Designing a nanobody against an ArsR/SmtB family regulator

The target is a metalloregulator of the ArsR/SmtB family of transcription factors, from the Terrabacteria group.

Target sequence: MLPLYLKVMKALGDTSRVRILKMLEHKGELCVCDMINVLALSQPTVSNHLALLKEADLLKDRKEGRWVYYSLNRSANVYGKTLLGQLQEWMNDEPVFIEDRRRLDQMDDSGCALDEEKR

Starting nanobody sequence: QVQLQESGGGLVQAGGSLRLSCAASGSLDGIEAMGWYRQAPGKEREFVAGITYNGRTNYADSVKGRFTISRDNDTVYLQMNSLKPEDTAVYYCAASLRHRGGRLIEPAYWGQGTQVTVSS

A model of the two together, with the target as the first chain:
Amino acid sequence: MLPLYLKVMKALGDTSRVRILKMLEHKGELCVCDMINVLALSQPTVSNHLALLKEADLLKDRKEGRWVYYSLNRSANVYGKTLLGQLQEWMNDEPVFIEDRRRLDQMDDSGCALDEEKR
Amino acid sequence: QVQLQESGGGLVQAGGSLRLSCAASGSLDGIEAMGWYRQAPGKEREFVAGITYNGRTNYADSVKGRFTISRDNDTVYLQMNSLKPEDTAVYYCAASLRHRGGRLIEPAYWGQGTQVTVSS
Repeated sequence: MLPLYLKVMKALGDTSRVRILKMLEHKGELCVCDMINVLALSQPTVSNHLALLKEADLLKDRKEGRWVYYSLNRSANVYGKTLLGQLQEWMNDEPVFIEDRRRLDQMDDSGCALDEEKR
Repeated sequence: QVQLQESGGGLVQAGGSLRLSCAASGSLDGIEAMGWYRQAPGKEREFVAGITYNGRTNYADSVKGRFTISRDNDTVYLQMNSLKPEDTAVYYCAASLRHRGGRLIEPAYWGQGTQVTVSS
């Protein structure tokens, strides 16, 4: 329990990773290019953040063609489940998270998505 | 696992209304969204409406303003107003571990379907 707890707490100790988690809460799932566009970070930087979050068991992924989509893993462990639930309620009025949600709402499903997902 | 049972289908005159229900049972852990698809004869199954566990909704353009999806505990409803003959289809309840803005992604569970027929 302690090693997993520490892994989760370390994963949450970064502004970009918290932004990723709150974006996924809002949208359900996102591909890497959607996150790059909103975060204004390089692909290697975003990929490193996603790897840390996945190592902490906070994300699940799926592949569709060449694209990888990420979503929250709300049922994997007690620490992640509790903290993701609290993050859903915390800090929603912070300007950075308001702007992230606004940008996500302006994006349609055509980011990294295949043509059939536009429908 | 998860079992989905639809009800409320039937025959209705154009301009009329129907309300579909979908009762979910079994282990619902991990279900992020539930919703409705439909399949008319000779056509592919298409998304109609979805609702997330926290109430966010998404609708296909063809039904916006006429159909309303809602949820009460483990039961999801589709209120269908101003029905048209082109709404005639088998309506399927679906549940998914994933969604995008309330649109279900790769639904893992499906109901048996309920027929909706709209006569002119």

The target's site includes a stretch from Glu25 to Glu29, strand residues such as Lys60 and Arg62, a loop carrying Arg74 and Ser75, and helical residues such as Lys81 and Asp105. Numbering is sequential along each chain, not by an antibody scheme. All structures and binding outcomes here are computed predictions, not measurements.

Every substitution is in the nanobody, and each candidate is built on and compared with the best design so far, initially the starting sequence.

Is Leu97Glu + Gly101Leu + Ile105Leu worth pursuing? In CDR3, Leu97 and Gly101 hydrogen-bond through their backbones to the target's Lys60 and Lys27 respectively, and Ile105 rests against its Arg62.

Result: No, it is predicted to bind worse. No reliable pose emerges, and the three substitutions cannot be judged separately.

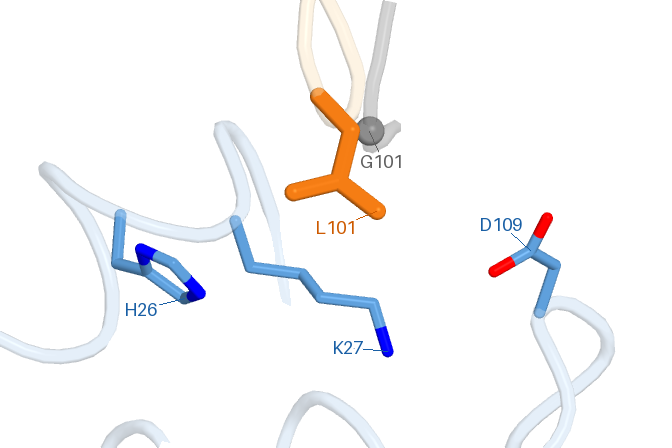
Gly101Leu near target His26, Lys27 and Asp109, with the old side chain in gray, the new in orange and target residues in blue. These views use one predicted model apiece and draw its polar contacts as dashes; some don't hold up in repeat predictions, and the text doesn't count them.

Is Tyr53Met + Arg98Met predicted to bind better or worse? Tyr53 in CDR2 lies against target Arg74 and hydrogen-bonds to it and Gln88. Arg98 in CDR3 lies along target Lys60 and Arg62 and hydrogen-bonds to Ser71 and the Asp61 backbone.

Result: Worse; predicted binding drops. The placement is uncertain. Methionine cannot replace those side-chain hydrogen bonds, which may matter at either position.

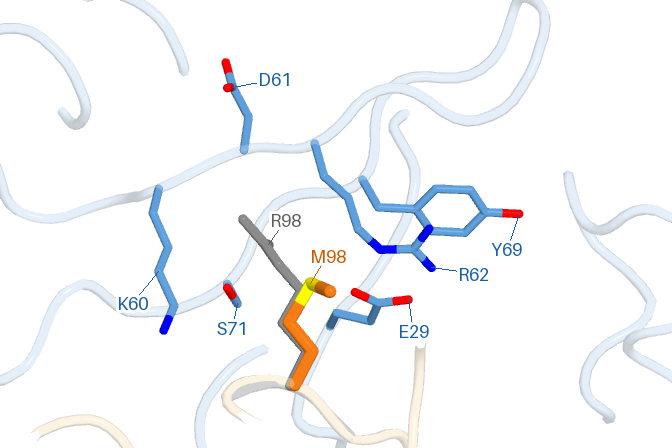
Arg98Met, overlaid on the earlier pose, near target Lys60, Asp61, Arg62 and Ser71.

How does Asp29Lys affect recognition? Asp29 in CDR1 only grazes the target's Ser75.

Result: Predicted recognition suffers. No dependable pose is found. The charge reversal may be unwelcome near the target's positive Lys81.

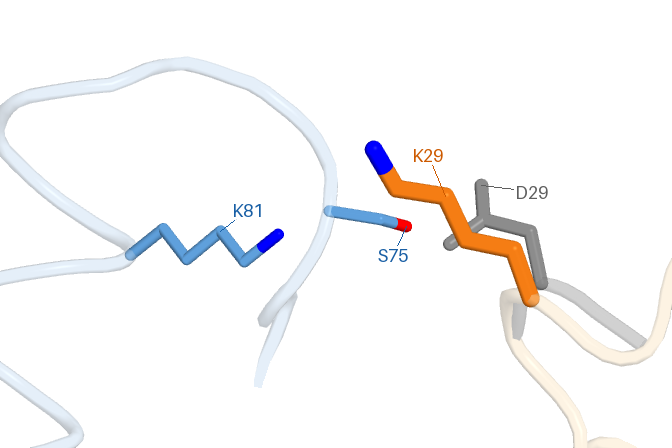
Asp29Lys, overlaid on the earlier pose, near target Ser75 and Lys81.

Is Arg98Tyr worth pursuing? Alongside its hydrogen bonds, Arg98 holds a positive charge close to the target's Arg62.

Result: Yes, it is predicted to bind far better and is carried forward. Tyr98 still lies against Lys60 and Arg62, though the hydrogen bonds are gone. It probably relieves repulsion while offering a flat ring to these long, positive side chains. Methionine also removed the charge, but its paired substitution clouds the comparison.

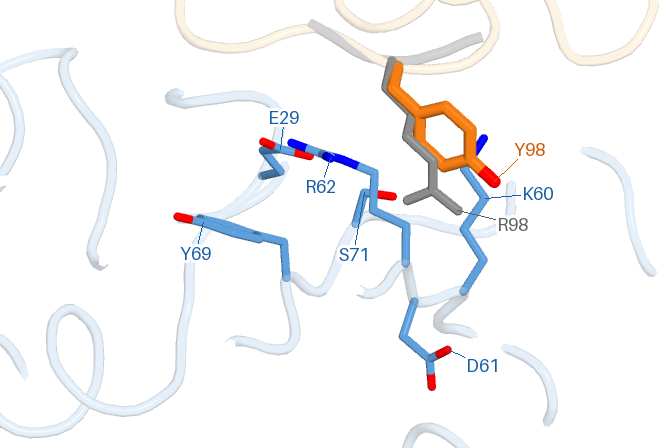
Arg98Tyr near target Lys60, Asp61, Arg62 and Ser71.

Is Thr52Phe expected to bind better or worse? Thr52 in CDR2 makes no consistent contact with the target.

Result: Neither; predicted binding is about the same, and Thr52 stays. The nanobody's Arg56 now leans on target His26, but Phe52 finds no steady partner, which probably explains the indifference.

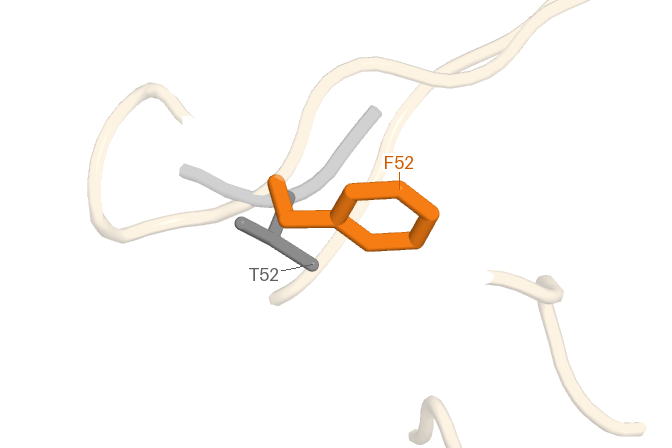
Thr52Phe, with no target residue close enough to draw.

What does Tyr53Gly + Asn54Thr do to recognition? Tyr53 rests on and hydrogen-bonds to target Arg74 and Gln88, while Asn54 hydrogen-bonds to target Glu25.

Result: Predicted recognition suffers greatly, with no trustworthy pose. Glycine removes the ring and threonine shortens the polar reach; either could be responsible.

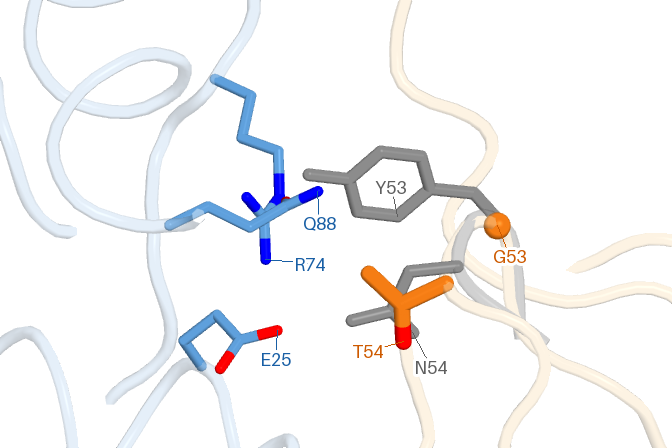
Tyr53Gly + Asn54Thr, overlaid on the earlier pose, near target Glu25, Arg74 and Gln88.

Is Glu32Asp worth pursuing? Glu32 in CDR1 forms a salt bridge with the target's Arg74.

Result: No, it is predicted to bind far worse. The model cannot place it reliably. Aspartate keeps the charge but is one carbon shorter, which may make the bridge harder to form in this particular design.

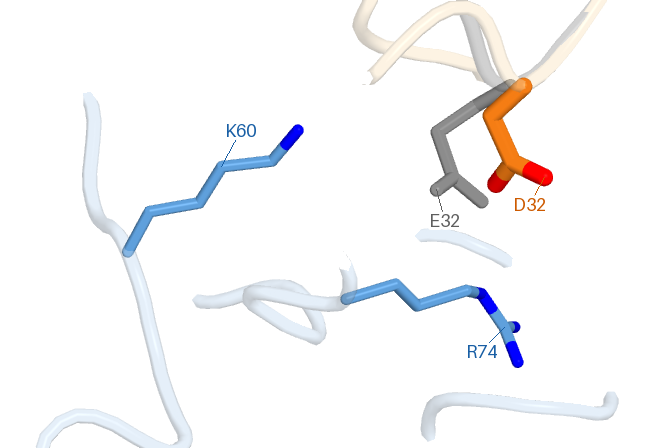
Glu32Asp, overlaid on the earlier pose, near target Lys60 and Arg74.

Is Arg100Tyr predicted to bind better or worse? Arg100 in CDR3 lies against target Glu29 and forms salt bridges with it and Glu64, despite the like charge of nearby Arg62.

Result: Far worse; predicted binding drops sharply and the pose is uncertain. A neutral ring cannot form salt bridges, so charge pairing probably matters here.

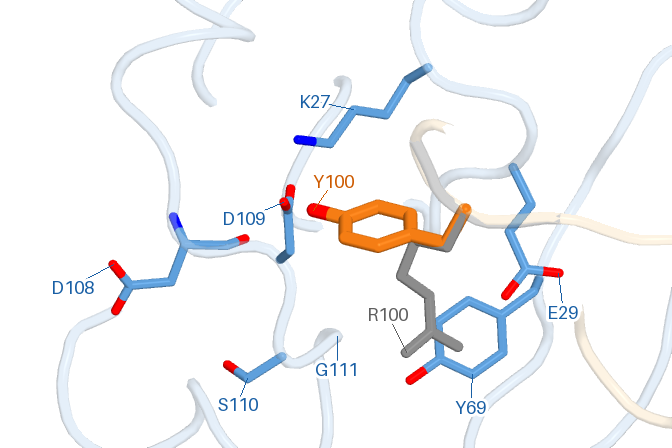
Arg100Tyr, overlaid on the earlier pose, near target Lys27, Glu29 and Tyr69.

How does Leu97Glu + His99Arg + Arg100Tyr affect recognition? Leu97's backbone bonds to target Lys60, His99 sits on target Gly28 and shares a backbone hydrogen bond with Glu29, and Arg100 makes its salt bridges.

Result: Predicted recognition falls steeply, without a reliable pose. Arg100Tyr could account for this alone, and an arginine next door evidently does not compensate in this combination.

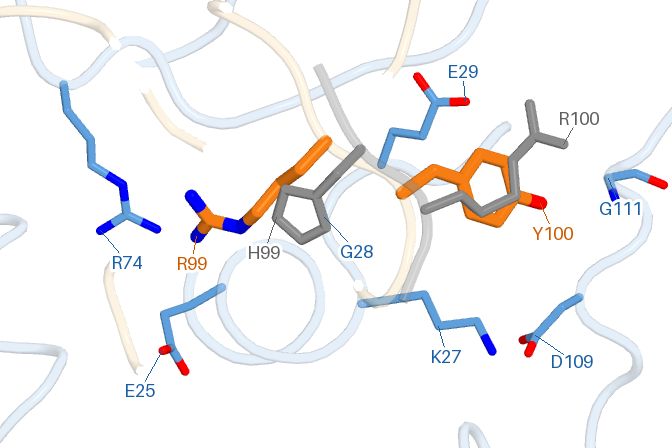
His99Arg + Arg100Tyr, overlaid on the earlier pose, near target Lys27, Gly28 and Glu29.

Is Glu32Asp + Gly101Tyr worth pursuing? Glu32 pairs with target Arg74, and Gly101 offers only its backbone hydrogen bond to target Lys27.

Result: Yes, it is predicted to bind better, and both substitutions are kept. Asp32 bridges to both Lys60 and Arg74, and the nanobody's Ile31 gains a backbone hydrogen bond to Arg74. Tyr101 keeps the backbone bond, lies against Lys27, and hydrogen-bonds to target Asp105 and the Leu104 backbone. Since Glu32Asp alone did badly, Tyr101 makes the difference, perhaps by steadying a pose that suits the shorter acid. Gly101Tyr is not tested on its own.

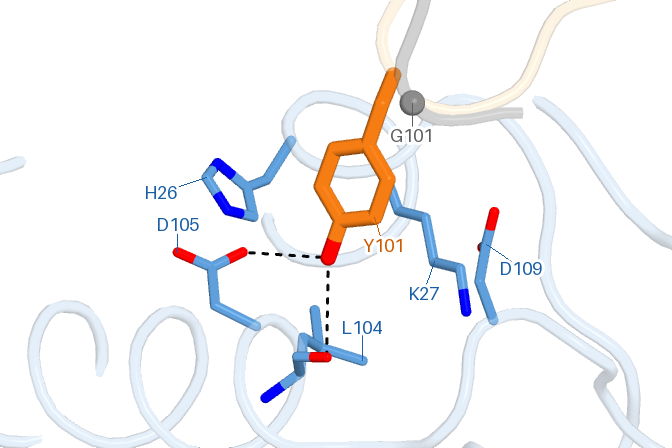
Gly101Tyr near target His26, Lys27, Leu104 and Asp105.

Is Ile31His + Tyr53Phe + Tyr101Glu expected to bind better or worse? Ile31's backbone bonds to target Arg74, Tyr53 rests on Arg74 and bonds to Gln88, and Tyr101 spans target Lys27, Leu104 and Asp105.

Result: Far worse; predicted binding drops sharply, leaving no credible pose. An acid near Asp105 is one plausible cause, though the other substitutions may contribute.

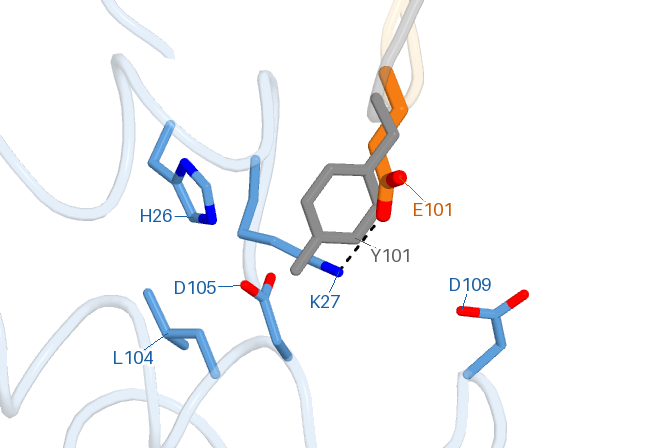
Tyr101Glu near target Lys27, Leu104 and Asp105.

What does Leu97Gln + His99Thr + Arg100Tyr do to recognition? Leu97's backbone bonds to target Lys60, His99 sits on Gly28, and Arg100 touches Glu29 and Tyr69 while pairing with Glu29 and Glu64.

Result: Predicted recognition suffers greatly, and the placement is unresolved. Losing Arg100's charge is again a likely cause, so little can be said about its neighbours.

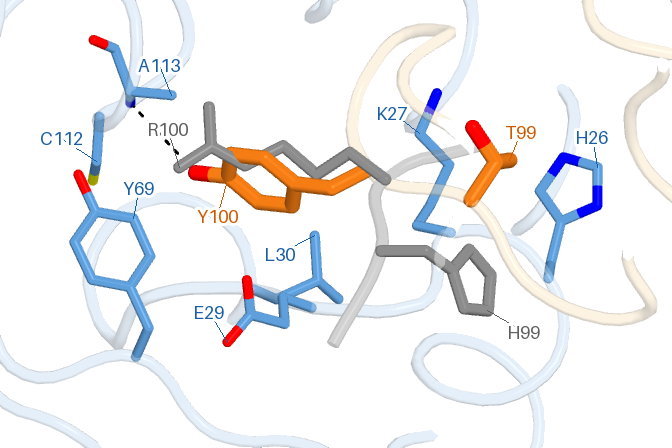
His99Thr + Arg100Tyr near target Lys27, Glu29 and Tyr69.

Is Tyr53Gln + Tyr101Arg worth pursuing? Tyr53 contacts target Arg74 and Gln88, while Tyr101 lies on target Lys27 and bonds to Leu104 and Asp105.

Result: No, it is predicted to bind far worse, with no firm pose. Both rings are lost, and arginine brings positive charge near Lys27. Their shares of the damage are unknown.

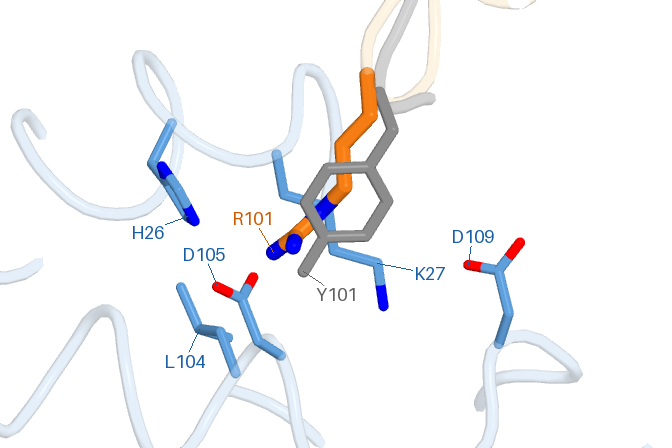
Tyr101Arg, overlaid on the earlier pose, near target Lys27, Leu104 and Asp105.

Is Asp32Glu + Tyr53Phe + Arg100Gly predicted to bind better or worse? Asp32 pairs with target Lys60 and Arg74, Tyr53 contacts Arg74 and Gln88, and Arg100 pairs with Glu29 and Glu64.

Result: Far worse; predicted binding drops steeply and no pose is convincing. Removing Arg100's side chain is the likeliest cause, but it is not isolated.

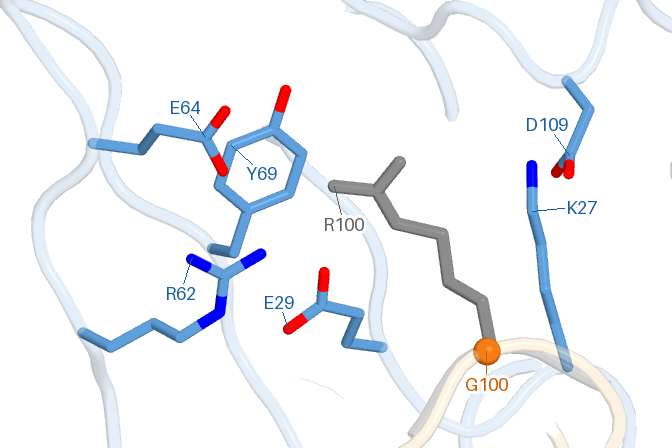
Arg100Gly, overlaid on the earlier pose, near target Glu29, Arg62 and Glu64.

How does Arg56Gln + Leu97Lys + Ile105Leu affect recognition? Arg56 in CDR2 hydrogen-bonds to target His26, including its backbone. Leu97's backbone bonds to target Lys60, and Ile105 rests on Glu29 and Arg62.

Result: Predicted recognition improves, and all three are carried forward. Gln56 keeps only the bond to His26's backbone, while Lys97 and Leu105 preserve the earlier contacts. Elsewhere, the nanobody's Gly30 gains a backbone bond to Ser75, Arg100 settles against Lys27, and Tyr101 bonds to the Asp105 backbone. Tyr53's bond to Gln88 and Arg100's bridge to Glu64 disappear. A small resettling of the loops may explain the gain; no single substitution can be credited.

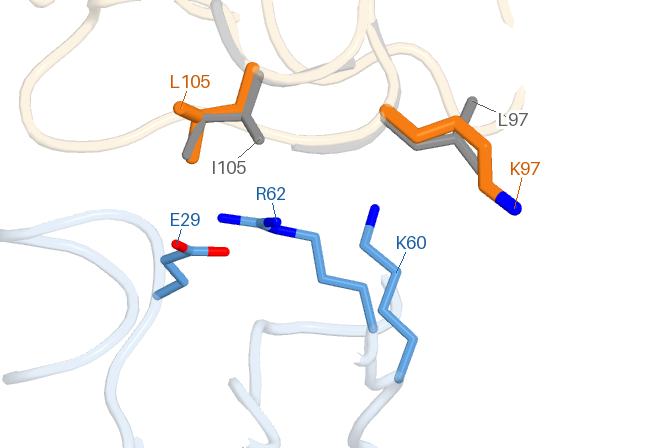
Leu97Lys + Ile105Leu near target Glu29, Lys60 and Arg62.

Is Tyr98Asp + Glu106Gln worth pursuing? Tyr98 lies against target Lys60 and Arg62, and Glu106 in CDR3 touches Arg62 and forms a salt bridge with it.

Result: No, it is predicted to bind far worse, and its position is uncertain. An acid at 98 apparently cannot make up for losing both the ring and the existing bridge.

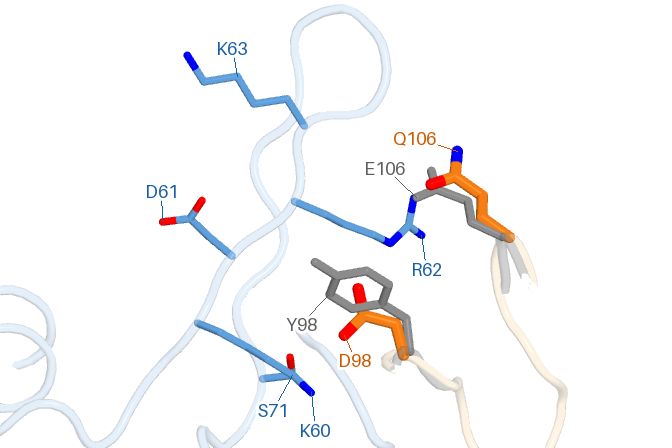
Tyr98Asp + Glu106Gln, overlaid on the earlier pose, near target Lys60 and Arg62.

Is Asp32Asn expected to bind better or worse? Asp32 forms salt bridges with target Lys60 and Arg74.

Result: Far worse; predicted binding drops sharply, with no dependable pose. Asparagine is nearly the same size but neutral, which points to a need for negative charge, even though charge alone did not suffice earlier.

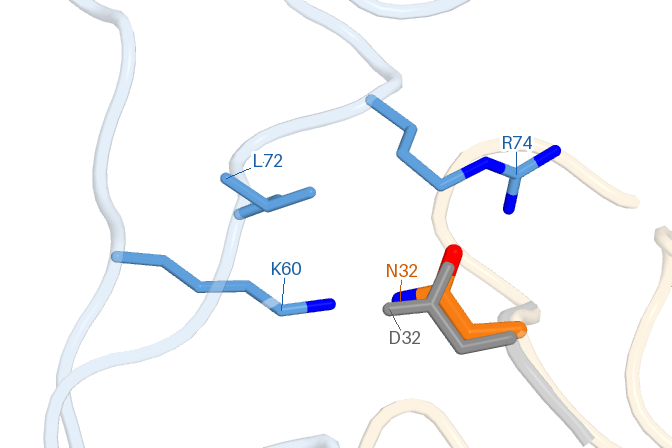
Asp32Asn, overlaid on the earlier pose, near target Lys60, Leu72 and Arg74.

What does Tyr98His + Arg100His do to recognition? Tyr98 rests on target Lys60 and Arg62, while Arg100 lies against Lys27 and Glu29 and pairs with the latter.

Result: Predicted recognition suffers greatly, and no reliable pose appears. Histidine is smaller than either residue and mostly neutral, so it may weaken both the packing and the salt bridge.

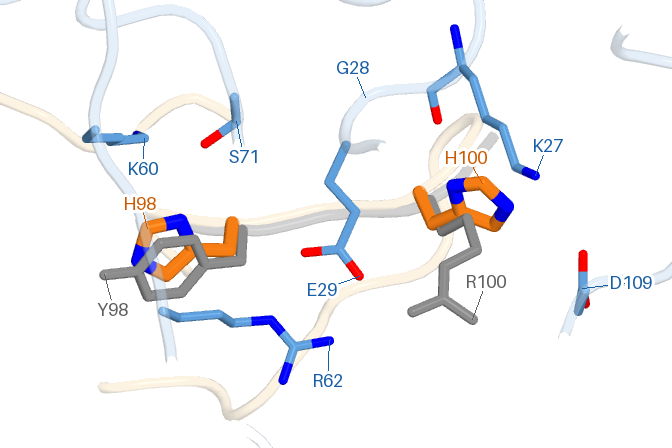
Tyr98His + Arg100His, overlaid on the earlier pose, near target Lys27, Glu29, Lys60 and Arg62.

The best design overall carries Glu32Asp + Arg56Gln + Leu97Lys + Arg98Tyr + Gly101Tyr + Ile105Leu. It is predicted to bind far better than the start, with a confidently modelled interface.

Final sequence: QVQLQESGGGLVQAGGSLRLSCAASGSLDGIDAMGWYRQAPGKEREFVAGITYNGQTNYADSVKGRFTISRDNDTVYLQMNSLKPEDTAVYYCAASKYHRYGRLLEPAYWGQGTQVTVSS

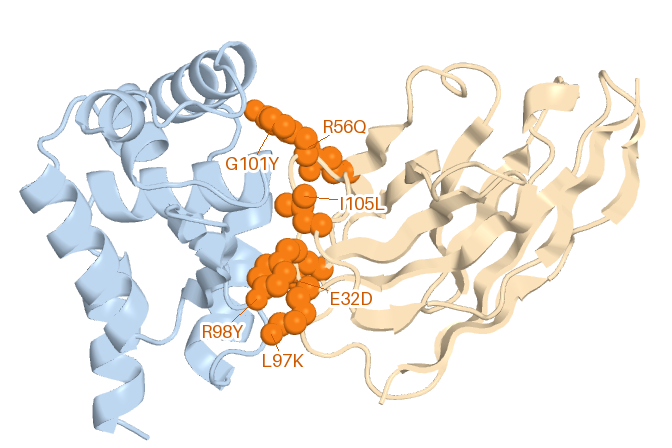
The whole final complex, with the target in pale blue, the nanobody in pale orange and side chains that differ from the start as orange spheres.

The predictions favor a nanobody that meets this target's positive side chains with rings and acids. Tyr98 lies against target Lys60 and Arg62, and Tyr101 lies against His26 and Lys27 while hydrogen-bonding to Leu104 and Asp105. Position 32 needs an acid for Arg74, with aspartate favored only in the company of Tyr101. The nanobody's Asp29 pairs with target Lys81, and its Glu106 with Arg62. Positive charge belongs at 100, where arginine pairs with target Glu29.

The predictions also favor keeping Tyr53 against target Arg74, though it was never changed alone. Gln56, Lys97 and Leu105 are supported only as a group, and position 52 tolerates a larger residue without benefit. Avoid lysine at 29, the original arginine at 98, a neutral residue at 32, and replacing Arg100.